Editing a nanobody against a polyketide cyclase

The target, a polyketide cyclase from Thermodesulfobacteriota: MSPPRGFSKRLDAAGGHVWRLITDTRSWPHWGPSVRAVDCGDRFIHAGSSGRILTPIGIWVPFSAETFDPGRYWDWRVGGLAATGHRVAPIGPNRCRLTFTVPAWAFGYGLVCRLALNRIDRWLAQAGNRYGG

The starting nanobody: EVQLLESGGGEVQPGGSLRLSCAASGFTFSIYPMSWYRQAPGKQREWVSVIDFDGRTNYAESVKGRFTISRDNAKNTLYLQMSSLRAEDTAVYYCARVAFYPFYGLTLSWGQGTLVTVKP

Co-folded model of the target and the binder:
């Protein structure tokens, strides 16, 4: 009934760069605490992308992209369940707001979302991820 | 403590039907998503179906249209109605409670499994 809870962070990066990062399946294990590994034929997800993720407890679980609005929003199903939503909103040429939404069944997942957002922020600040440097 | 007990497995001819049950105790059944997984000999355990606390369902493509997951929250019981069974459906079927715990991530609590064998 109620809208999903959202957890947001302002990032000092262009929205397009953040979008590329969060859709890049190779990046997910580095910032997604619930993802140890990814098996997906698409490096960058798009509408209809599917694959499997390895969970921290060592099981592979299927995922599929559900809603995919390029540059703006995507969500997914994991193990057939509605999982997180991910929204990028530009707030300047080199700044954006990244929002993760949490499904109701995932008690306490907001802590994981905050950790993921902090990891993404840290990732974007690393010298190796800058251009012109 | 989570307890899940599957039943209803057995031998069946191709094209036949079987209904699996999973009796749950030790947790508030009605607020957790519940899922079926299966494991064929020599293969990894694979997801079959899920039902959330609101009754929404989803299925692996290989079973869609043939299997129906349901739950009875008053009886703390999860069901899997299987029809049009094929030899490739032969596996141990596991009931699972789906939960999330910070730092451990998505967590599945498993039952002991019930064997389904589809024979010619």
């Amino acid at each position: 009934m109620s809208p999903p809870r959202g957890f947001s962070k302002r990032l000092d990066a262009a929205g397009g760069h953040v979008w590329r990062l969060i859709t890049d399946t190779r990046s997910w294990p580095h910032w997604g605490p619930s993802v140890r590994a990814v098996d997906c034929g698409d490096r960058f997800i798009h509408a209809g992308s599917s694959g499997r993720i390895l969970t921290p407890i060592g099981i592979w679980v299927p995922f599929s992209a559900e809603t995919f609005d390029p540059g703006r929003y995507w969500d997914w199903r994991v193990g057939g369940l509605a999982a997180t939503g991910h929204r990028v909103a530009p707030i300047g040429p080199n700044r954006c707001r990244l929002t993760f939404t949490v499904p109701a069944w995932a008690f306490g997942y907001g802590l994981v979302c905050r950790l993921a957002l902090n990891r993404i922020d840290r990732w974007l600040a690393q010298a190796g991820n800058r251009y012109g440097g | 403590e989570v307890q899940l007990l599957e039943s209803g497995g057995g031998e069946v001819q191709p094209g036949g039907s079987l209904r699996l049950s999973c009796a749950a105790s030790g947790f508030t059944f009605s607020i957790y998503p519940m899922s079926w997984y299966r494991q064929a000999p020599g293969k990894q355990r694979e997801w079959v179906s899920v039902i959330d606390f609101d009754g929404r369902t989803n299925y692996a493509e290989s079973v869609k249209g043939r299997f129906t997951i349901s739950r009875d929250n008053a009886k703390n019981t999860l069901y899997l109605q299987m029809s049009s069974l094929r030899a490739e459906d032969t596996a141990v079927y596991y009931c699972a409670r789906v939960a999330f715990y910070p730092f451990y991530g998505l967590t599945l609590s498993w039952g002991q499994g019930t064997l389904v064998t589809v024979k010619p």

The site was largely hydrophobic. It included the target's stretch from Pro56 to Pro62, a patch formed by Gly79, Gly80 and Leu81, and a loop carrying Trp105 that led into a helix at Tyr109. All structures and outcomes here were computed, not measured. Residues are numbered sequentially along each chain, without an antibody numbering scheme. Each design was built on and compared with the incumbent, the best nanobody so far.

The first design combined V98A+F100H+L108H in the binder's third hypervariable loop, CDR3. Val98 had rested against target Leu81 and Trp105, Phe100 against target Ala106, Gly108, Tyr109 and Val112, and Leu108 against target Ile59. The combination was computed to be unfavorable and gave no reliable pose. Shrinking one hydrophobic side chain and making two more polar probably cost packing, though no single edit could be blamed.

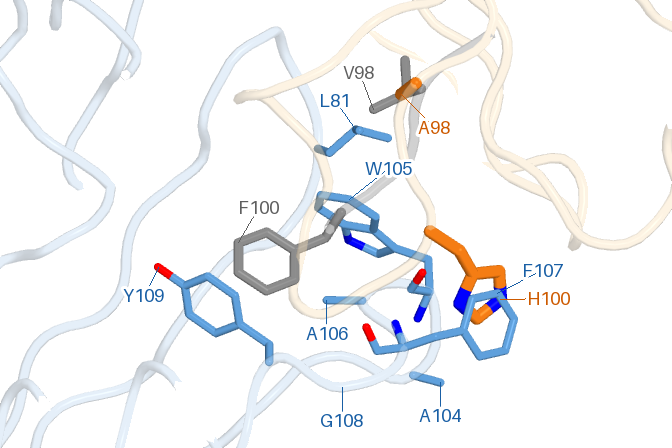
F100H and V98A, laid onto the earlier pose, with old side chains gray, new ones orange, and target residues including Leu81, Trp105 and Tyr109 blue. Dashes in these pictures mark polar contacts in a single prediction; the text follows the consensus of the predictions, so the two can differ.

L106T changed a CDR3 leucine that grazed target Thr55, Ile57, Val78 and Trp105. By the model, this design was less likely to bind, and its placement was uncertain. The shorter, more polar threonine may have suited those mostly greasy surroundings poorly.

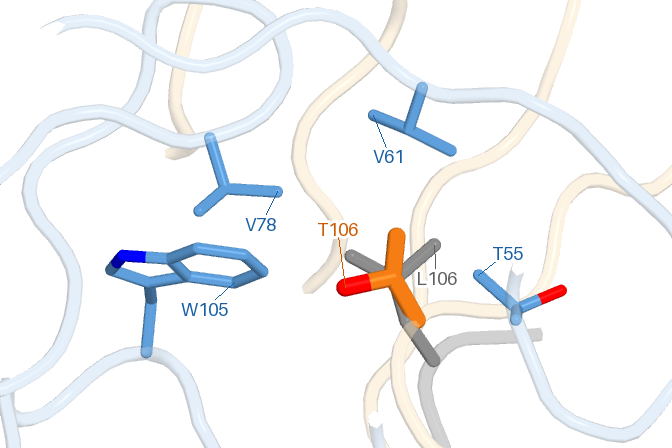
L106T among target Thr55, Val61, Val78 and Trp105.

In CDR2, N58D replaced an asparagine that lay against target Gly80 and hydrogen-bonded to its backbone. Predicted binding was about the same, so the incumbent stayed. Aspartate kept the packing but lost the bond, consistent with its lack of an amide donor. A bond from binder Gln44 to target Arg52 also disappeared, suggesting that neither was decisive.

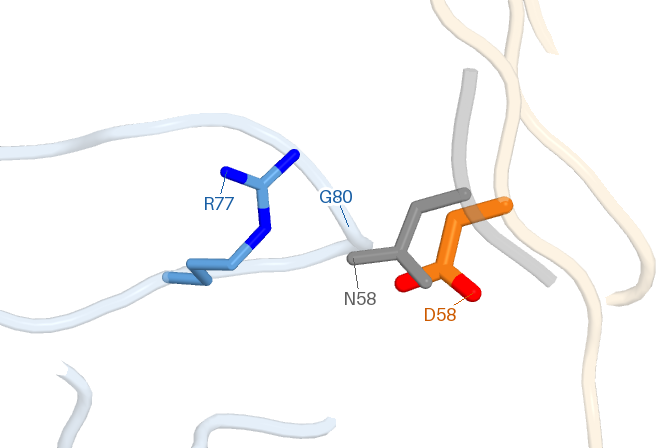
N58D beside target Arg77 and Gly80.

L108M exchanged the CDR3 leucine on target Ile59 for methionine. The modelled interface improved, and the edit was carried forward. Methionine only brushed target Ile57 and Ile59, while binder Val98 lost its packing on target Trp105, so the contacts did not explain the gain.

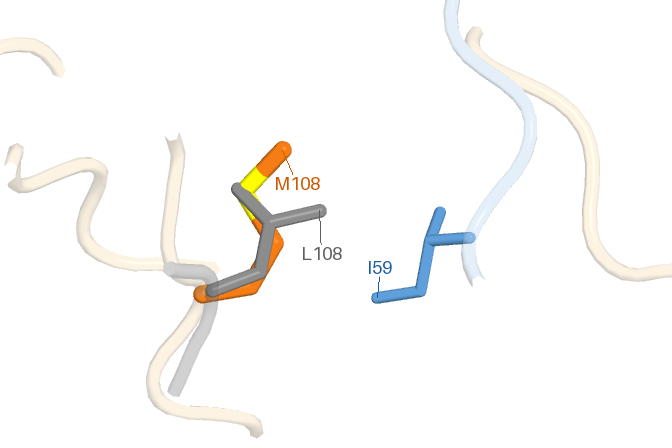
L108M next to target Ile59.

Next came I31W+V98Y+G105P. In the incumbent, Ile31 of CDR1 had no stable contact, Val98 sat against target Leu81, and Gly105 skimmed target Ser34 and Pro56. The modelled interface deteriorated sharply, leaving no dependable pose. Tyrosine may have crowded the interface or proline distorted CDR3, but the effects were not separated.

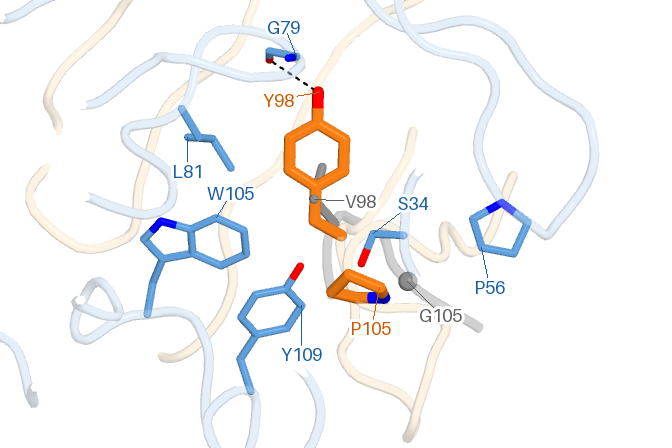
V98Y and G105P with target Ser34, Pro56, Leu81 and Trp105.

P33V altered the CDR1 proline nestled against target Leu81 and Trp105. It was expected to hurt badly, and the binder could not be placed with confidence. Valine is also hydrophobic, so the ring's particular shape or its restraint on the backbone probably mattered.

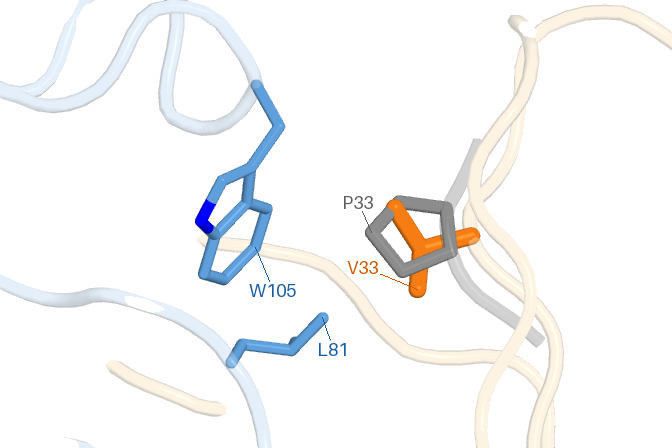
P33V beside target Leu81 and Trp105.

Y101S replaced a CDR3 tyrosine that had no lasting contact with the target. The edit was computed to be favorable and joined the incumbent. Serine just reached target Val112. Binder Val98 and Phe100 gained packing on target Trp105, while Phe100 gave up target Gly108 and Val112, and binder Phe53 gave up target Ala104. Removing the ring may have let the loop settle differently.

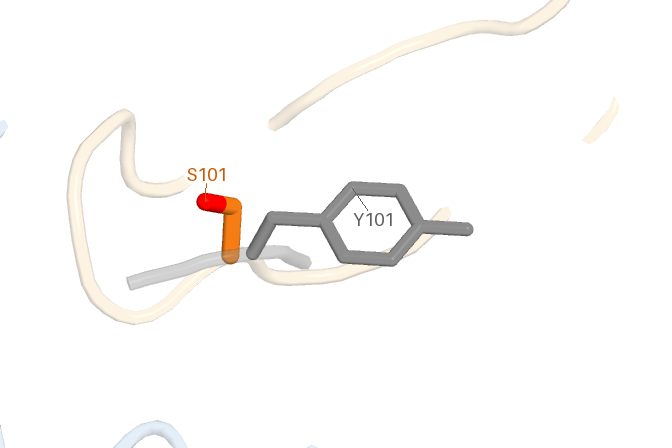
Y101S, with no target residue near enough to draw.

M108Y put an aromatic ring where the binder's methionine lightly touched target Ile57, Ile59 and Val61. The model made this design less likely to bind. Tyrosine touched the same residues just as lightly, leaving the cause unclear, though a flexible chain may fit there more easily.

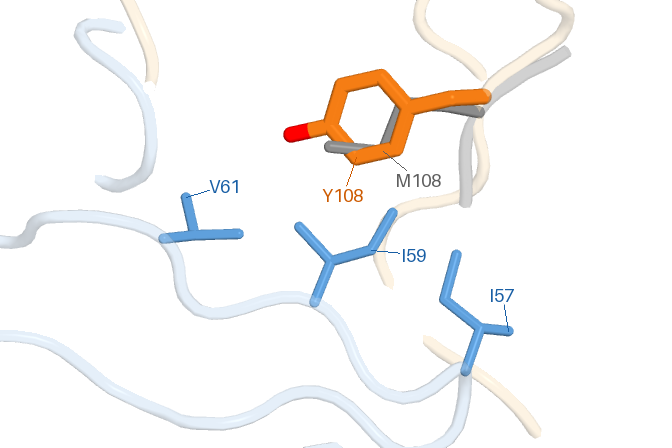
M108Y with target Ile57, Ile59 and Val61.

Y104P changed a CDR3 tyrosine that brushed target Pro56 and Ile57. The result was computed to be strongly unfavorable, even though proline packed against target Ile57. Its constrained backbone, or the loss of the aromatic ring, may have outweighed that contact.

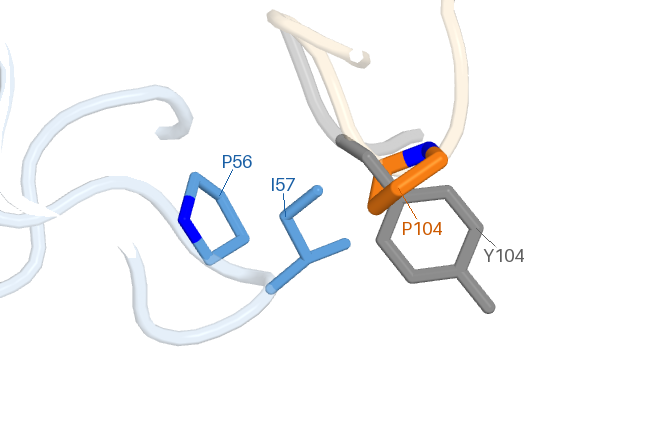
Y104P near target Pro56 and Ile57.

P33G removed the binder's proline ring from its place against target Leu81 and Trp105. This design was far less likely to bind, by the model, and had no reliable pose. With both valine and glycine faring poorly, proline's combination of compact packing and rigidity looked important.

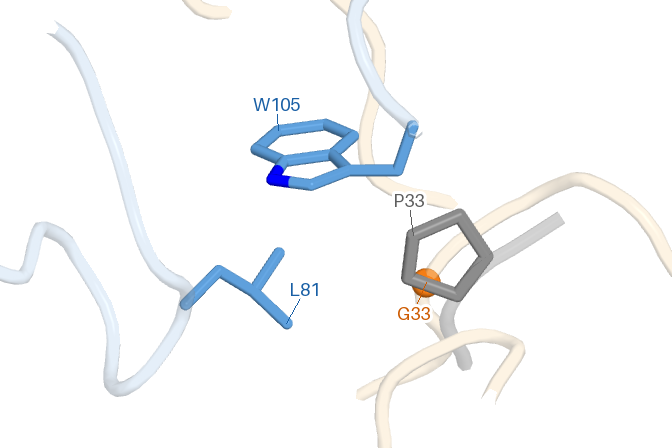
P33G beside target Leu81 and Trp105.

F100I swapped the CDR3 phenylalanine, by then lying against target Trp105, Ala106 and Tyr109, for isoleucine. The edit was expected to help and was kept. Isoleucine held the same partners, and binder Tyr104 gained packing on target Pro56. A smaller hydrophobic side chain may have let the loop sit more snugly.

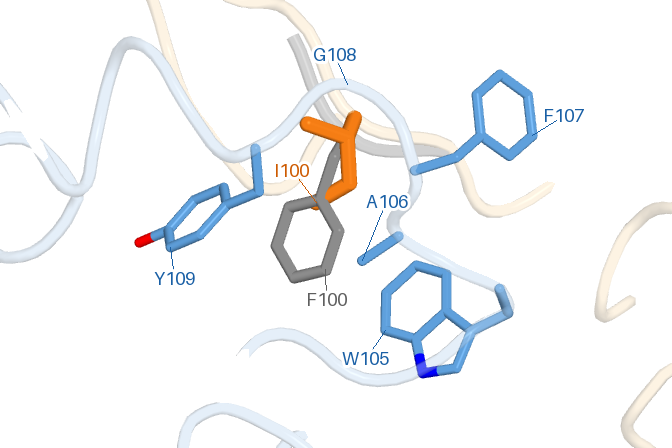
F100I against the target segment from Trp105 to Tyr109.

I31K introduced a charge at a CDR1 position with no persistent target contact. The prediction hardly moved, and the incumbent remained. Lysine found no steady partner either, which probably explained the indifference.

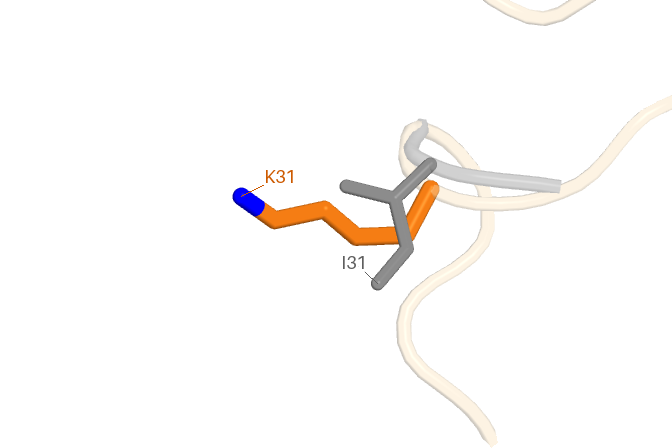
I31K, with no target residue close enough to show.

V50P+P102L+M108I spanned CDR2 and CDR3. Val50 had pressed on target Gly80 and Leu81, Pro102 had grazed target Gly108, Leu111 and Val112, and Met108 had rested on target Ile57. The modelled interface deteriorated greatly, and no trustworthy pose emerged. Proline, lacking a backbone hydrogen-bond donor, may have disrupted the binder's strand at position 50, although either other edit could have contributed.

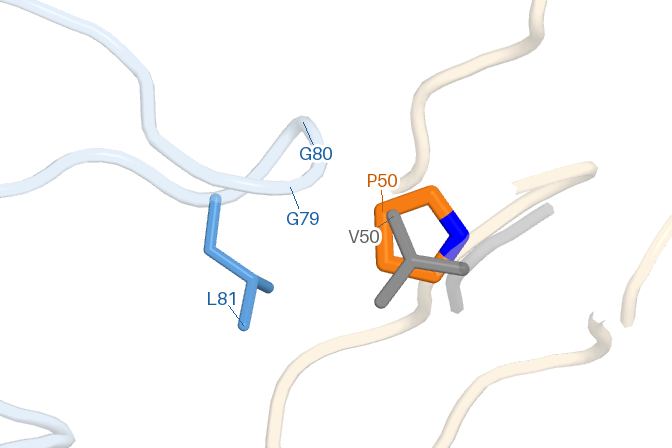
V50P with target Gly79, Gly80 and Leu81.

I100V+G105S+T107M stayed within CDR3. Ile100 had lain against target Trp105, Ala106 and Tyr109, Gly105 had skimmed target Ser34, Tyr109 and Val112, and Thr107 had brushed target Ile57. The set was computed to be roughly neutral and was not adopted. Valine kept isoleucine's partners, serine packed against and hydrogen-bonded to target Ser34, and methionine made no stable contact. Binder Phe53 regained target Ala104 while binder Tyr104 lost its packing on target Pro56, so gains and losses may have cancelled.

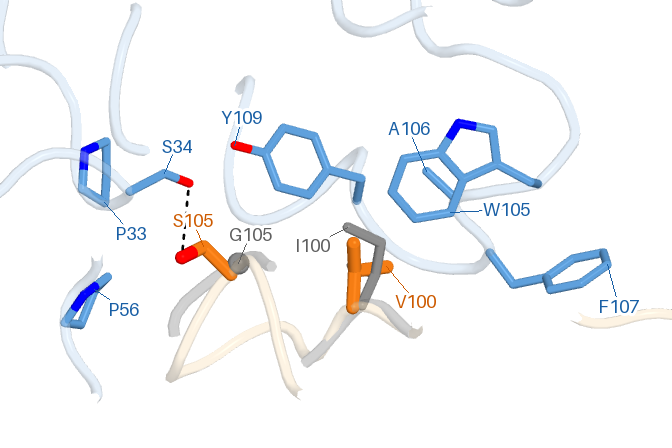
I100V and G105S with target Ser34, Pro56, Trp105, Ala106 and Tyr109.

F53V+D54G+F103Y changed Phe53 of CDR2, which leaned on target Trp105, along with its neighbour Asp54 and Phe103 of CDR3, neither of which had a steady contact. By the model, this design was more likely to bind, and it became the incumbent. None of the new residues consistently touched the target, so the contacts neither explained the gain nor singled out an edit.

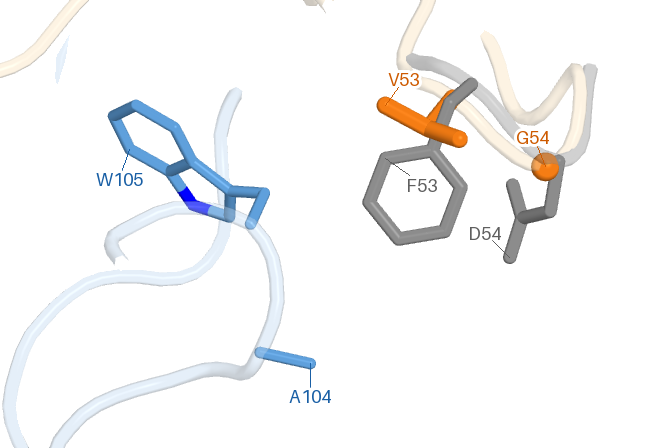
F53V and D54G near target Ala104 and Trp105.

The best design overall carried F53V+D54G+F100I+Y101S+F103Y+L108M. It had a confidently modelled interface and was predicted to be far more likely to bind than the starting nanobody.

Its sequence: EVQLLESGGGEVQPGGSLRLSCAASGFTFSIYPMSWYRQAPGKQREWVSVIDVGGRTNYAESVKGRFTISRDNAKNTLYLQMSSLRAEDTAVYYCARVAISPYYGLTMSWGQGTLVTVKP

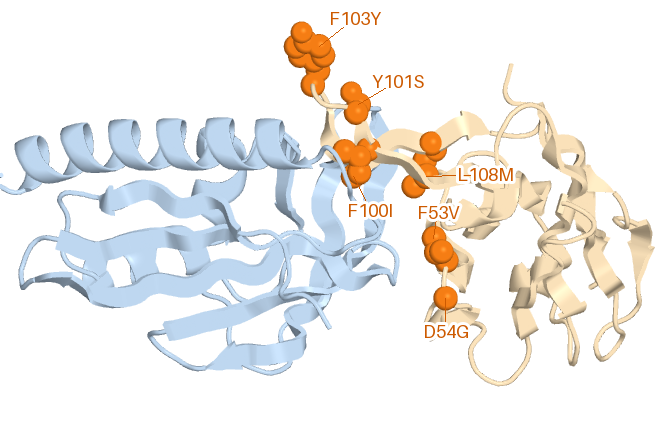
The whole final complex, with the target pale blue, the binder pale orange, and side chains that differ from the start as orange spheres.

For this target, the predictions favored compact hydrophobic side chains at the centre of the interface. Binder Pro33 and Val98 covered target Leu81 and Trp105, Val50 met target Gly80 and Leu81, and Ile100, preferred over phenylalanine, met target Trp105, Ala106 and Tyr109. Binder Trp47 and Asn58 hydrogen-bonded to the backbone of target Gly79 and Gly80, respectively, though the latter bond appeared dispensable. The target's stretch from Pro56 to Val61 took the binder's aromatic Tyr37, Tyr104 and Trp110, plus Leu106 and Met108, where methionine outperformed both leucine and tyrosine. Binder Arg56 remained near target Arg77, a possible repulsion that went untested.

The predictions argued against replacing binder Pro33, putting proline at 104, or trading Leu106 for threonine. More tentatively, since those edits came in groups, they discouraged resizing Val98 or adding proline at 50 or 105. They tolerated lysine at 31 and preferred serine to tyrosine at 101, and overall they appeared to favor well-fitted nonpolar packing over extra bulk or an added hydrogen bond.